Single changes in a nanobody designed against CbpM

The target is the chaperone modulator CbpM from Bacteroidota: MNQDELVALKILCTHYEVDMSFFSRLHELDLIEIYTEKQVDYVHRDKVGDIERMIRLHMELDINHEGIDTIFNLLDKIDRLESEVTSMRNKLRRYEEDL

The starting nanobody, numbered sequentially like the target, is: QVKLEESGGGSVQAGGSLRLSCAASGHTFNAEEWGWFRQVPGKEREGVARILISIGTTWYADSVRDRFTISQDNAKNTVYLQMNSLKLEDTAIYYCTLRLPKGRSLRSRYDVWGQGTQVTVSS

This is the structural model for those sequences.
């Protein structure tokens, strides 16, 4: 992993006033990846948006880690289903053109 | 329906300075990251500078580190690129980008691109 693209987790802890244990639990659930270099914990900068949304669910809606996991899995399933609908519509359109 | 408009490009002698601006219009409330990219004709587009909107963390390409500074004005939906100590190799078309969430997904993103502004450095 390129070190220049890593963001120290304590920046998020300070900015959002969230304990490091919150991130450790997200990592245990495979919701985020944490990289440790010289005893400092980092996340990739491209994942900060996802992590900030998890923080907001927890801090603003009082949703626990298991709830966050469920929400993300359901939204991923919605994305997959929407993709399947689009694919089926494209296939149906091709049949209509063959008539 | 986010649109980006770059300005501030032009010609300058080597060692000089320019400041690029990029203003966003449309629904930008969930935007997560500004970026500047550049492209020299015949070469691939390369990232120059990025800034995370929420926490202000910046990233710079090695070739511009310590010479260029990215900054943002969230009240004006505007990002800037201050370019100092310009070199001949900085000549390129510079593009502004804004990264936004895609649809309902919490994980999918897309980038909006500006049309580009020419920067020319002469000796």
């Amino acid at each position: 992993m390129n070190q220049d693209e890593l963001v120290a987790l304590k920046i998020l802890c300070t900015h959002y006033e969230v304990d490091m244990s919150f991130f450790s639990r997200l990592h245990e659930l495979d919701l985020i990846e944490i990289y440790t270099e010289k005893q400092v914990d980092y996340v990739h900068r491209d994942k900060v948006g996802d992590i900030e949304r998890m923080i907001r669910l927890h801090m603003e809606l009082d949703i626990n880690h298991e709830g966050i996991d469920t929400i993300f899995n359901l939204l991923d399933k919605i994305d997959r289903l929407e993709s399947e609908v689009t694919s089926m519509r494209n296939k149906l359109r091709r049949y209509e053109e063959d008539l | 329906q986010v649109k980006l408009e770059e300005s501030g490009g032009g010609s300058v002698q080597a060692g000089g300075s320019l400041r690029l601006s990029c203003a966003a219009s449309g629904h930008t409330f969930n935007a997560e990251e500004w970026g500047w990219f550049r492209q020299v004709p015949g070469k691939e587009r390369e990232g120059v500078a990025r800034i995370l909107i929420s926490i202000g963390t910046t990233w710079y390409a090695d070739s511009v580190r310590d010479r260029f500074t990215i900054s943002q004005d969230n009240a004006k939906n505007t990002v800037y690129l201050q370019m100092n100590s310009l070199k001949l190799e900085d000549t390129a078309i510079y593009y502004c980008t804004l990264r936004l969430p895609k649809g309902r997904s919490l994980r999918s993103r897309y980038d909006v691109w500006g049309q580009g502004t020419q920067v020319t450095v002469s000796s």

All structures and outcomes here come from computational prediction, and none is measured in an assay.

The first design carries E33V in CDR1, and its predicted affinity is far lower than that of the starting sequence. The glutamate forms a salt bridge with target R45, whereas valine finds no lasting partner. Binder R50 now lies against R45, and binder L52 no longer does. The salt bridge appears to be worth more than relief from the nearby negative charge of target D46. E33 stays.

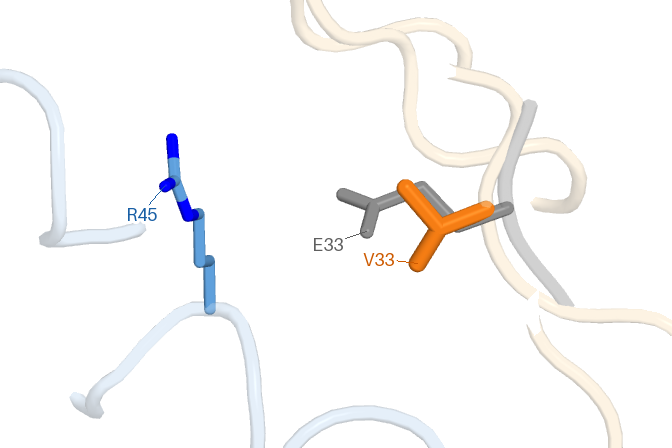
E33V beside target R45, with the old side chain in gray, the new one in orange and target residues in blue. Each close-up shows one of several predicted models, with close polar atoms joined by dashes; the text counts only contacts that most of the models share.

R104N, in CDR3, leaves predicted affinity essentially unchanged. The arginine only grazes target E82, and the asparagine only grazes target R53, so there seems little to lose in this pose. A salt bridge between binder E32 and target R53 also disappears without evident cost. The parent sequence keeps R104.

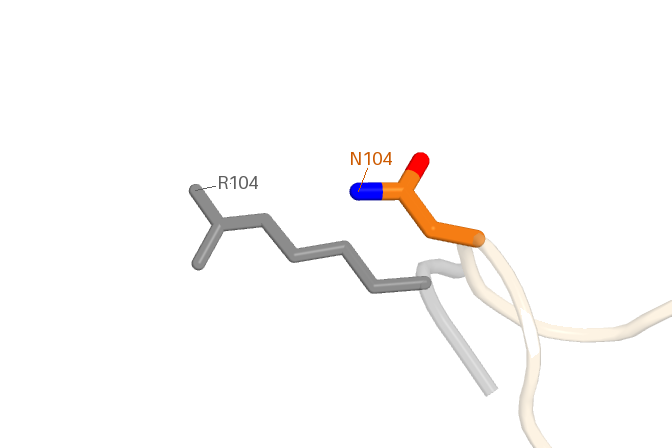
R104N, with the old binder laid onto the new pose and no target residue close enough to be drawn.

With R50D in CDR2, the design underperforms in silico. The arginine sits near the like charge of target R45, and aspartate turns that encounter into a salt bridge. The contacts therefore do not explain the loss, and the change is dropped. An apparent charge clash is not always worth reversing.

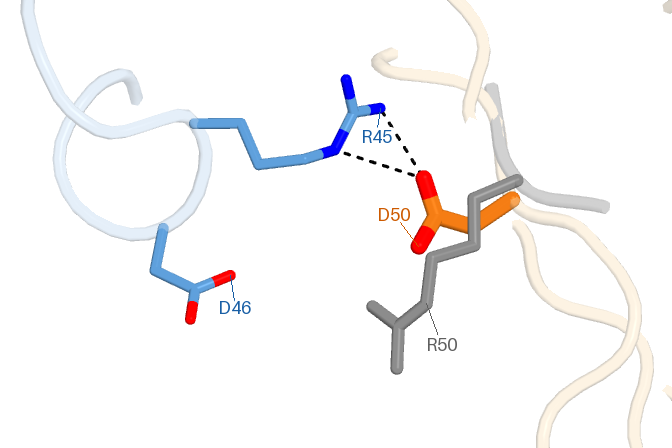
R50D with target R45 and D46.

S54N, also in CDR2, is predicted to boost binding. Serine makes a hydrogen bond to target E52. Asparagine keeps that bond, rests against E52 and adds a backbone hydrogen bond with target H15, while binder R107 gains a salt bridge to target D50. The longer polar side chain probably fits this helical surface more fully. This design becomes the parent sequence.

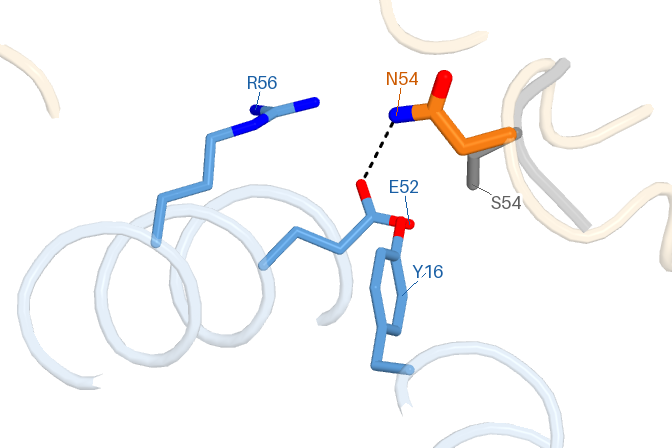
S54N with target Y16, E52 and R56.

The CDR3 change R99S comes out behind in the prediction. Arginine pairs with target D46, but the short, neutral serine holds no steady contact, and the bridge from binder R107 to target D50 goes too. The likely cost is weaker charge pairing with this acidic patch, and R99 is retained.

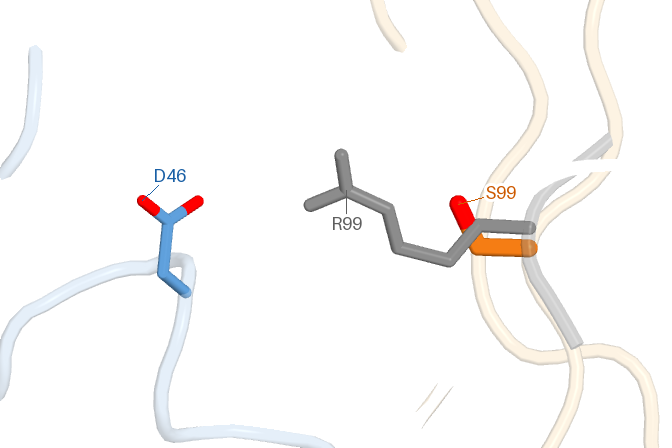
R99S with target D46.

Predicted affinity is much lower with L52Y in CDR2. Leucine nestles against target R45 and V48. Tyrosine still meets V48, and it touches target G49 and hydrogen-bonds to its backbone, but it leaves R45. Binder T57 loses its backbone hydrogen bond to R45, and binder R107 its bridge to target D50. The ring may be too bulky to sit here without disturbing its neighbors, so leucine remains.

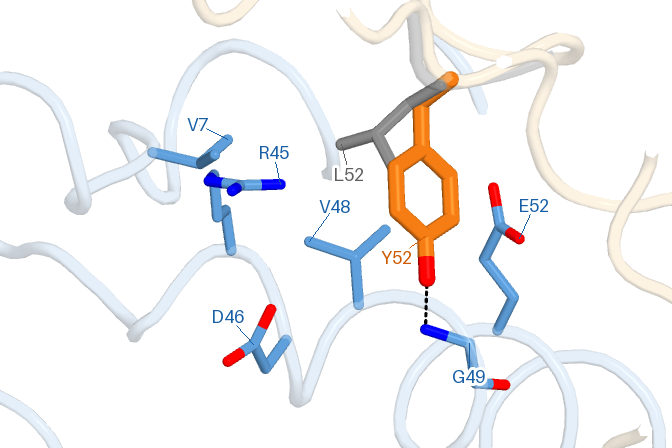
L52Y among target V7, R45, D46, V48, G49 and E52.

I55H, further along CDR2, underperforms by a wide margin in silico and is discarded. Isoleucine lies against target I11, L12 and H15, a largely hydrophobic patch. A polar imidazole plausibly suits that surface less well, but the variant's placement is too uncertain for its contacts to be described.

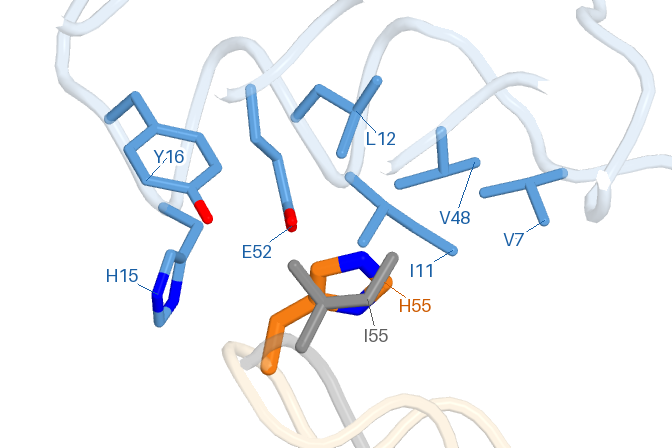
I55H among target V7, I11, L12, H15, Y16, V48 and E52.

The change L52E is predicted to diminish binding sharply. Glutamate keeps the leucine's contact with target V48 but gives up the one with target R45, and it brings a negative charge close to the target's own E52. Binder T57 again loses its backbone hydrogen bond to R45. Taken with the tyrosine result, this suggests a site for a nonpolar side chain of moderate size. The parent sequence keeps L52.

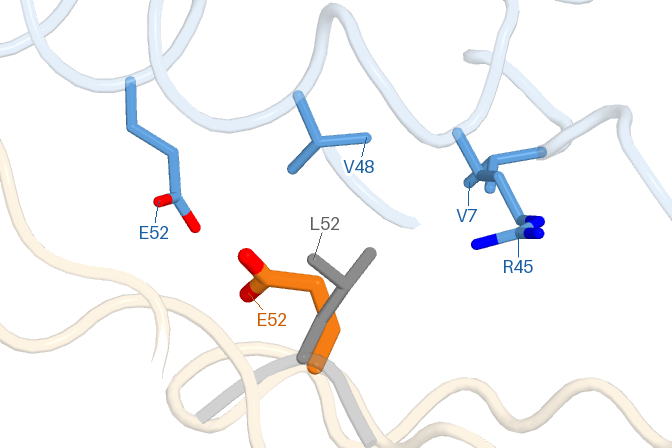
Binder change L52E with target V7, R45, V48 and E52.

For R109Q in CDR3, predicted affinity is lower. The arginine forms a salt bridge with target D50, although it lies near the positive target R53. Glutamine instead hydrogen-bonds to the backbone of target D46, and binder P101 comes away from R53. A neutral hydrogen bond seems a poor exchange for the ion pair, and the change is not kept.

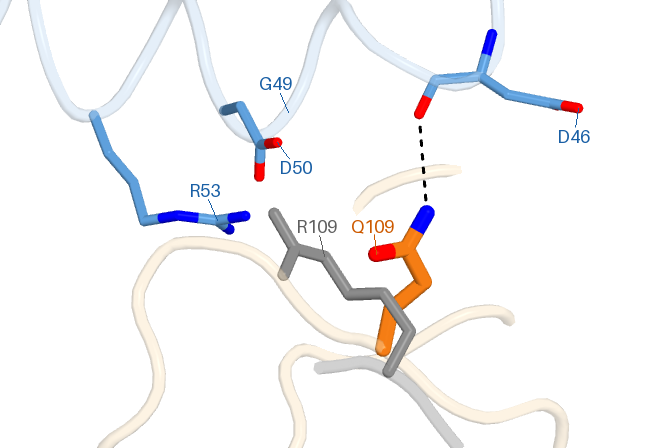
R109Q with target D46, G49, D50 and R53.

The neighboring change S108N comes out level in the prediction. Serine and asparagine both merely brush target D79, which is consistent with a side chain that contributes little. Binder S105 gains a backbone hydrogen bond with target R53, to no clear benefit. The parent sequence is unchanged.

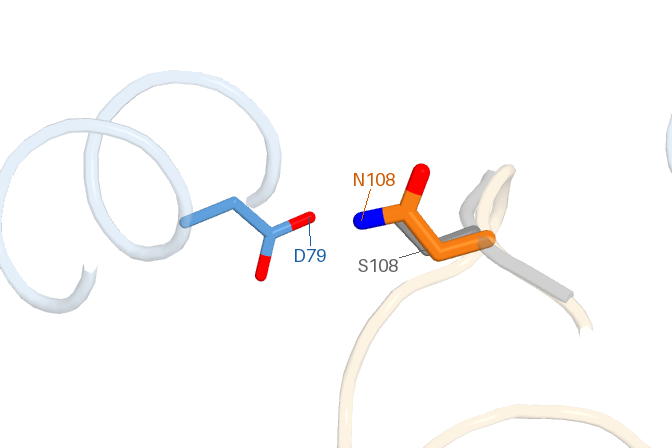
S108N with target D79.

At the same position, S108G outperforms the parent sequence in silico. Glycine gives up even the faint touch on target D79, but the contacts around it shift. Binder R104 settles against target E82, and binder S105 meets target L75 and makes a backbone hydrogen bond with target R53. Binder P101 and L106 lose contacts with R53, and binder T57 its bond to target R45. Glycine allows backbone angles that serine and asparagine disfavor, which may let CDR3 seat itself better. The new parent sequence carries both S54N and S108G.

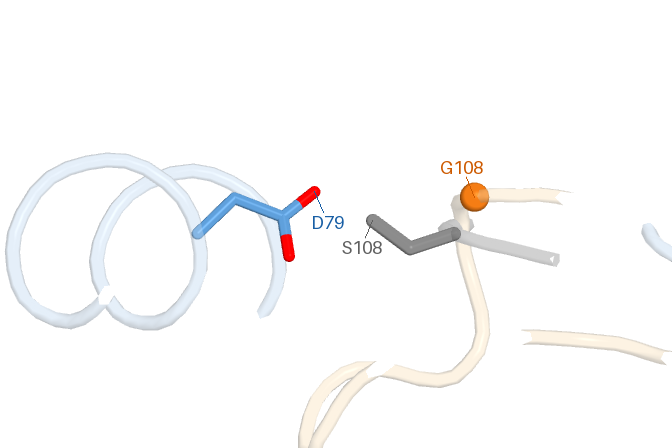
S108G with target D79.

S105Q, in that loop, is predicted to diminish binding. The serine fits against target L75 and I78, with a hydrogen bond to target D79 and a backbone hydrogen bond to target R53. Glutamine only skims R53, D79 and E82 of the target. Binder L106 gains contact with L75, but binder R104 leaves E82 and binder I55 leaves target Y16. The longer side chain probably cannot tuck in as closely, and serine is kept.

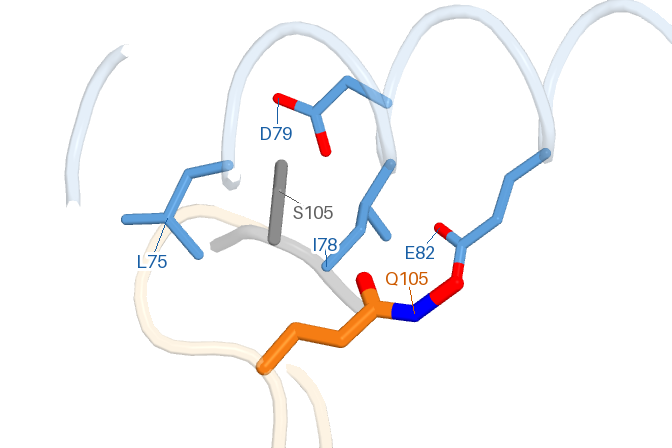
S105Q with target L75, I78, D79 and E82.

With W59T in CDR2, the design performs about as well as the parent sequence in silico. Tryptophan lies against target D4 and hydrogen-bonds to it. Threonine still touches D4 but hydrogen-bonds to target R45, while binder R50 bonds to the backbone of D4. Binder L52 loses contact with target V48, and binder E33 and D62 no longer sit near the like charges of target D46 and D4, respectively. Gains and losses appear to cancel, and W59 stays.

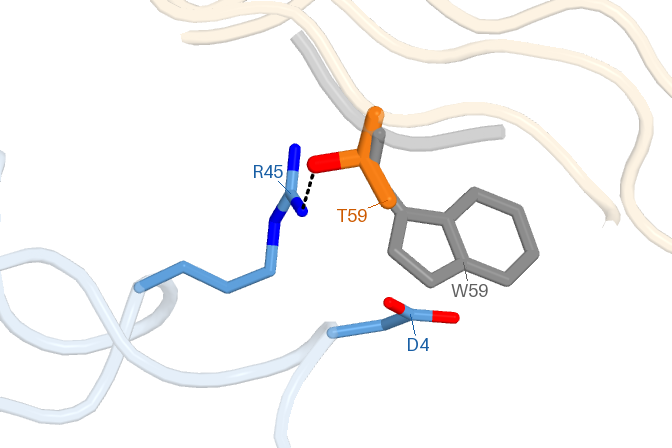
W59T with target D4 and R45.

R99V comes out far behind in the prediction. In this parent sequence the arginine both rests on target D46 and forms a salt bridge with it, and valine does neither. Binder R104 loses its close fit to target E82, and binder S105 its hold on target R53 and L75. New contacts from binder L106 to those two residues, and a bridge from binder E32 to R53, evidently do not compensate. The change is dropped.

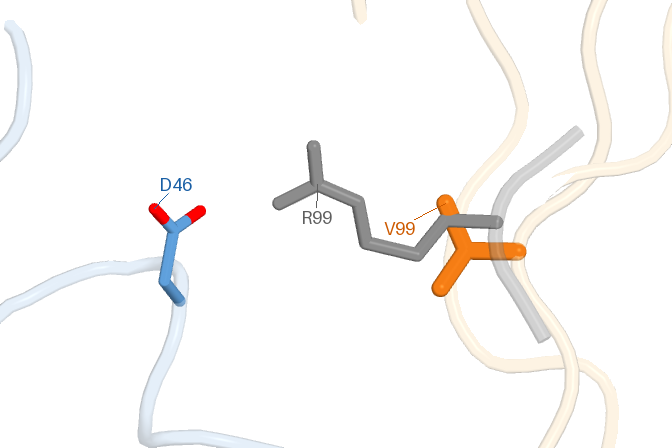
R99V with target D46.

Predicted affinity with R99H is also far lower. Histidine, shorter than arginine and mostly uncharged at neutral pH, makes no stable contact with target D46. Binder R104 and S105 lose the same contacts as with valine, while binder E32 and L106 engage target R53 and L106 meets target F72. All three substitutions suggest that position 99 needs both reach and positive charge, so arginine remains.

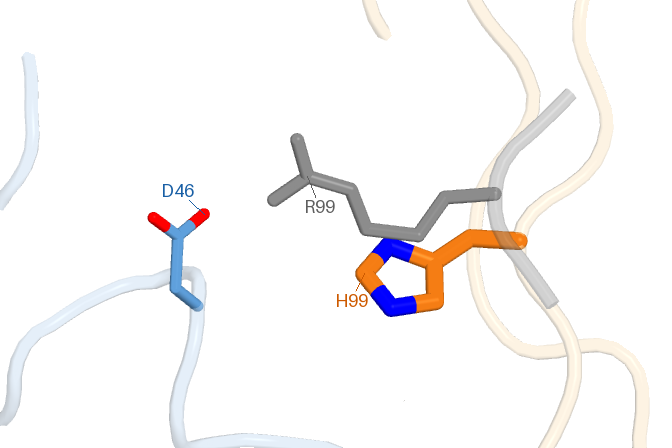
R99H with target D46.

R104K underperforms in silico. The arginine now lies against target E82, with a salt bridge and a backbone hydrogen bond, whereas lysine hardly reaches target L75 and leaves E82 unpaired. Binder L106 gains contacts, but binder I55 loses target Y16, binder S105 its fit against L75, and binder R107 its bridge to target D50. Charge alone seems insufficient without arginine's broad guanidinium group. The earlier tolerance of asparagine fits this reading, since R104 was scarcely engaged before S108G. The change is not kept.

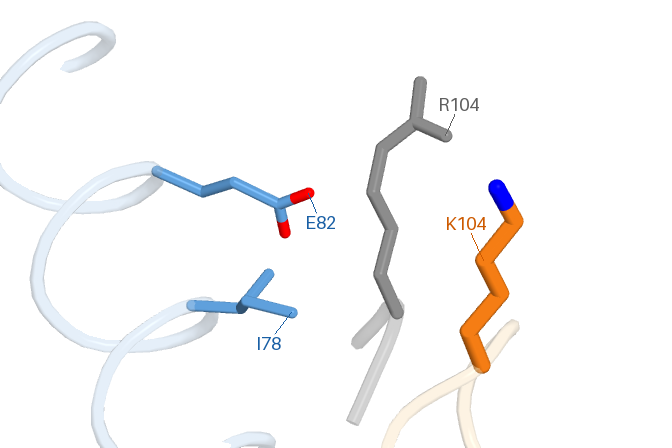
R104K with target I78 and E82.

The best design overall carries S54N and S108G. It comes out far ahead of the starting nanobody in the prediction, and its interface is modelled with confidence.

Its sequence is: QVKLEESGGGSVQAGGSLRLSCAASGHTFNAEEWGWFRQVPGKEREGVARILINIGTTWYADSVRDRFTISQDNAKNTVYLQMNSLKLEDTAIYYCTLRLPKGRSLRGRYDVWGQGTQVTVSS

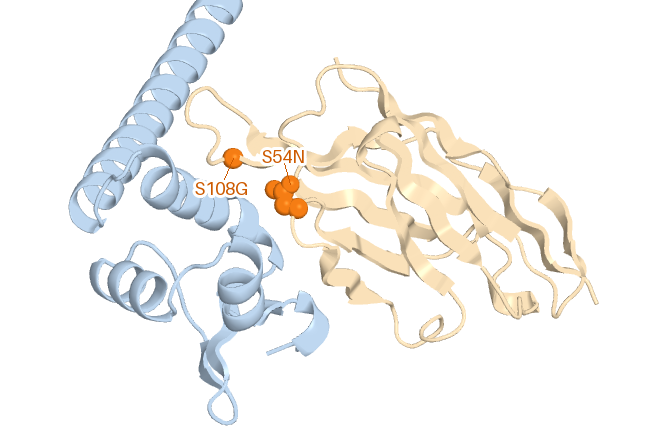
The whole final complex, with the target in pale blue, the binder in pale orange and the side chains that differ from the start as orange spheres.

Against CbpM, the predictions favor a binder that meets the acidic helical surface with arginines: R99 for target D46, R109 for target D50 and, once the loop is seated, R104 for target E82. Binder R107 also bridges to target D50 and D76, though no change tests it. Target R45 is well served by a glutamate at binder position 33. In CDR2, the favored residues are leucine at 52 against target R45 and V48, asparagine at 54 against target H15 and E52, and hydrophobic isoleucine at 55 against target L12, H15 and Y16. CDR3 does best with a small serine at 105, close to target L75, I78 and D79, and with glycine at 108. Binder position 59 accepts either tryptophan or threonine.

The predictions disfavor neutral replacements at binder positions 33, 99 and 109, an aromatic or acidic side chain at 52, histidine at 55 and the longer glutamine at 105. They also disfavor two changes that look safe from charge alone: lysine for the engaged arginine at 104, and aspartate at 50.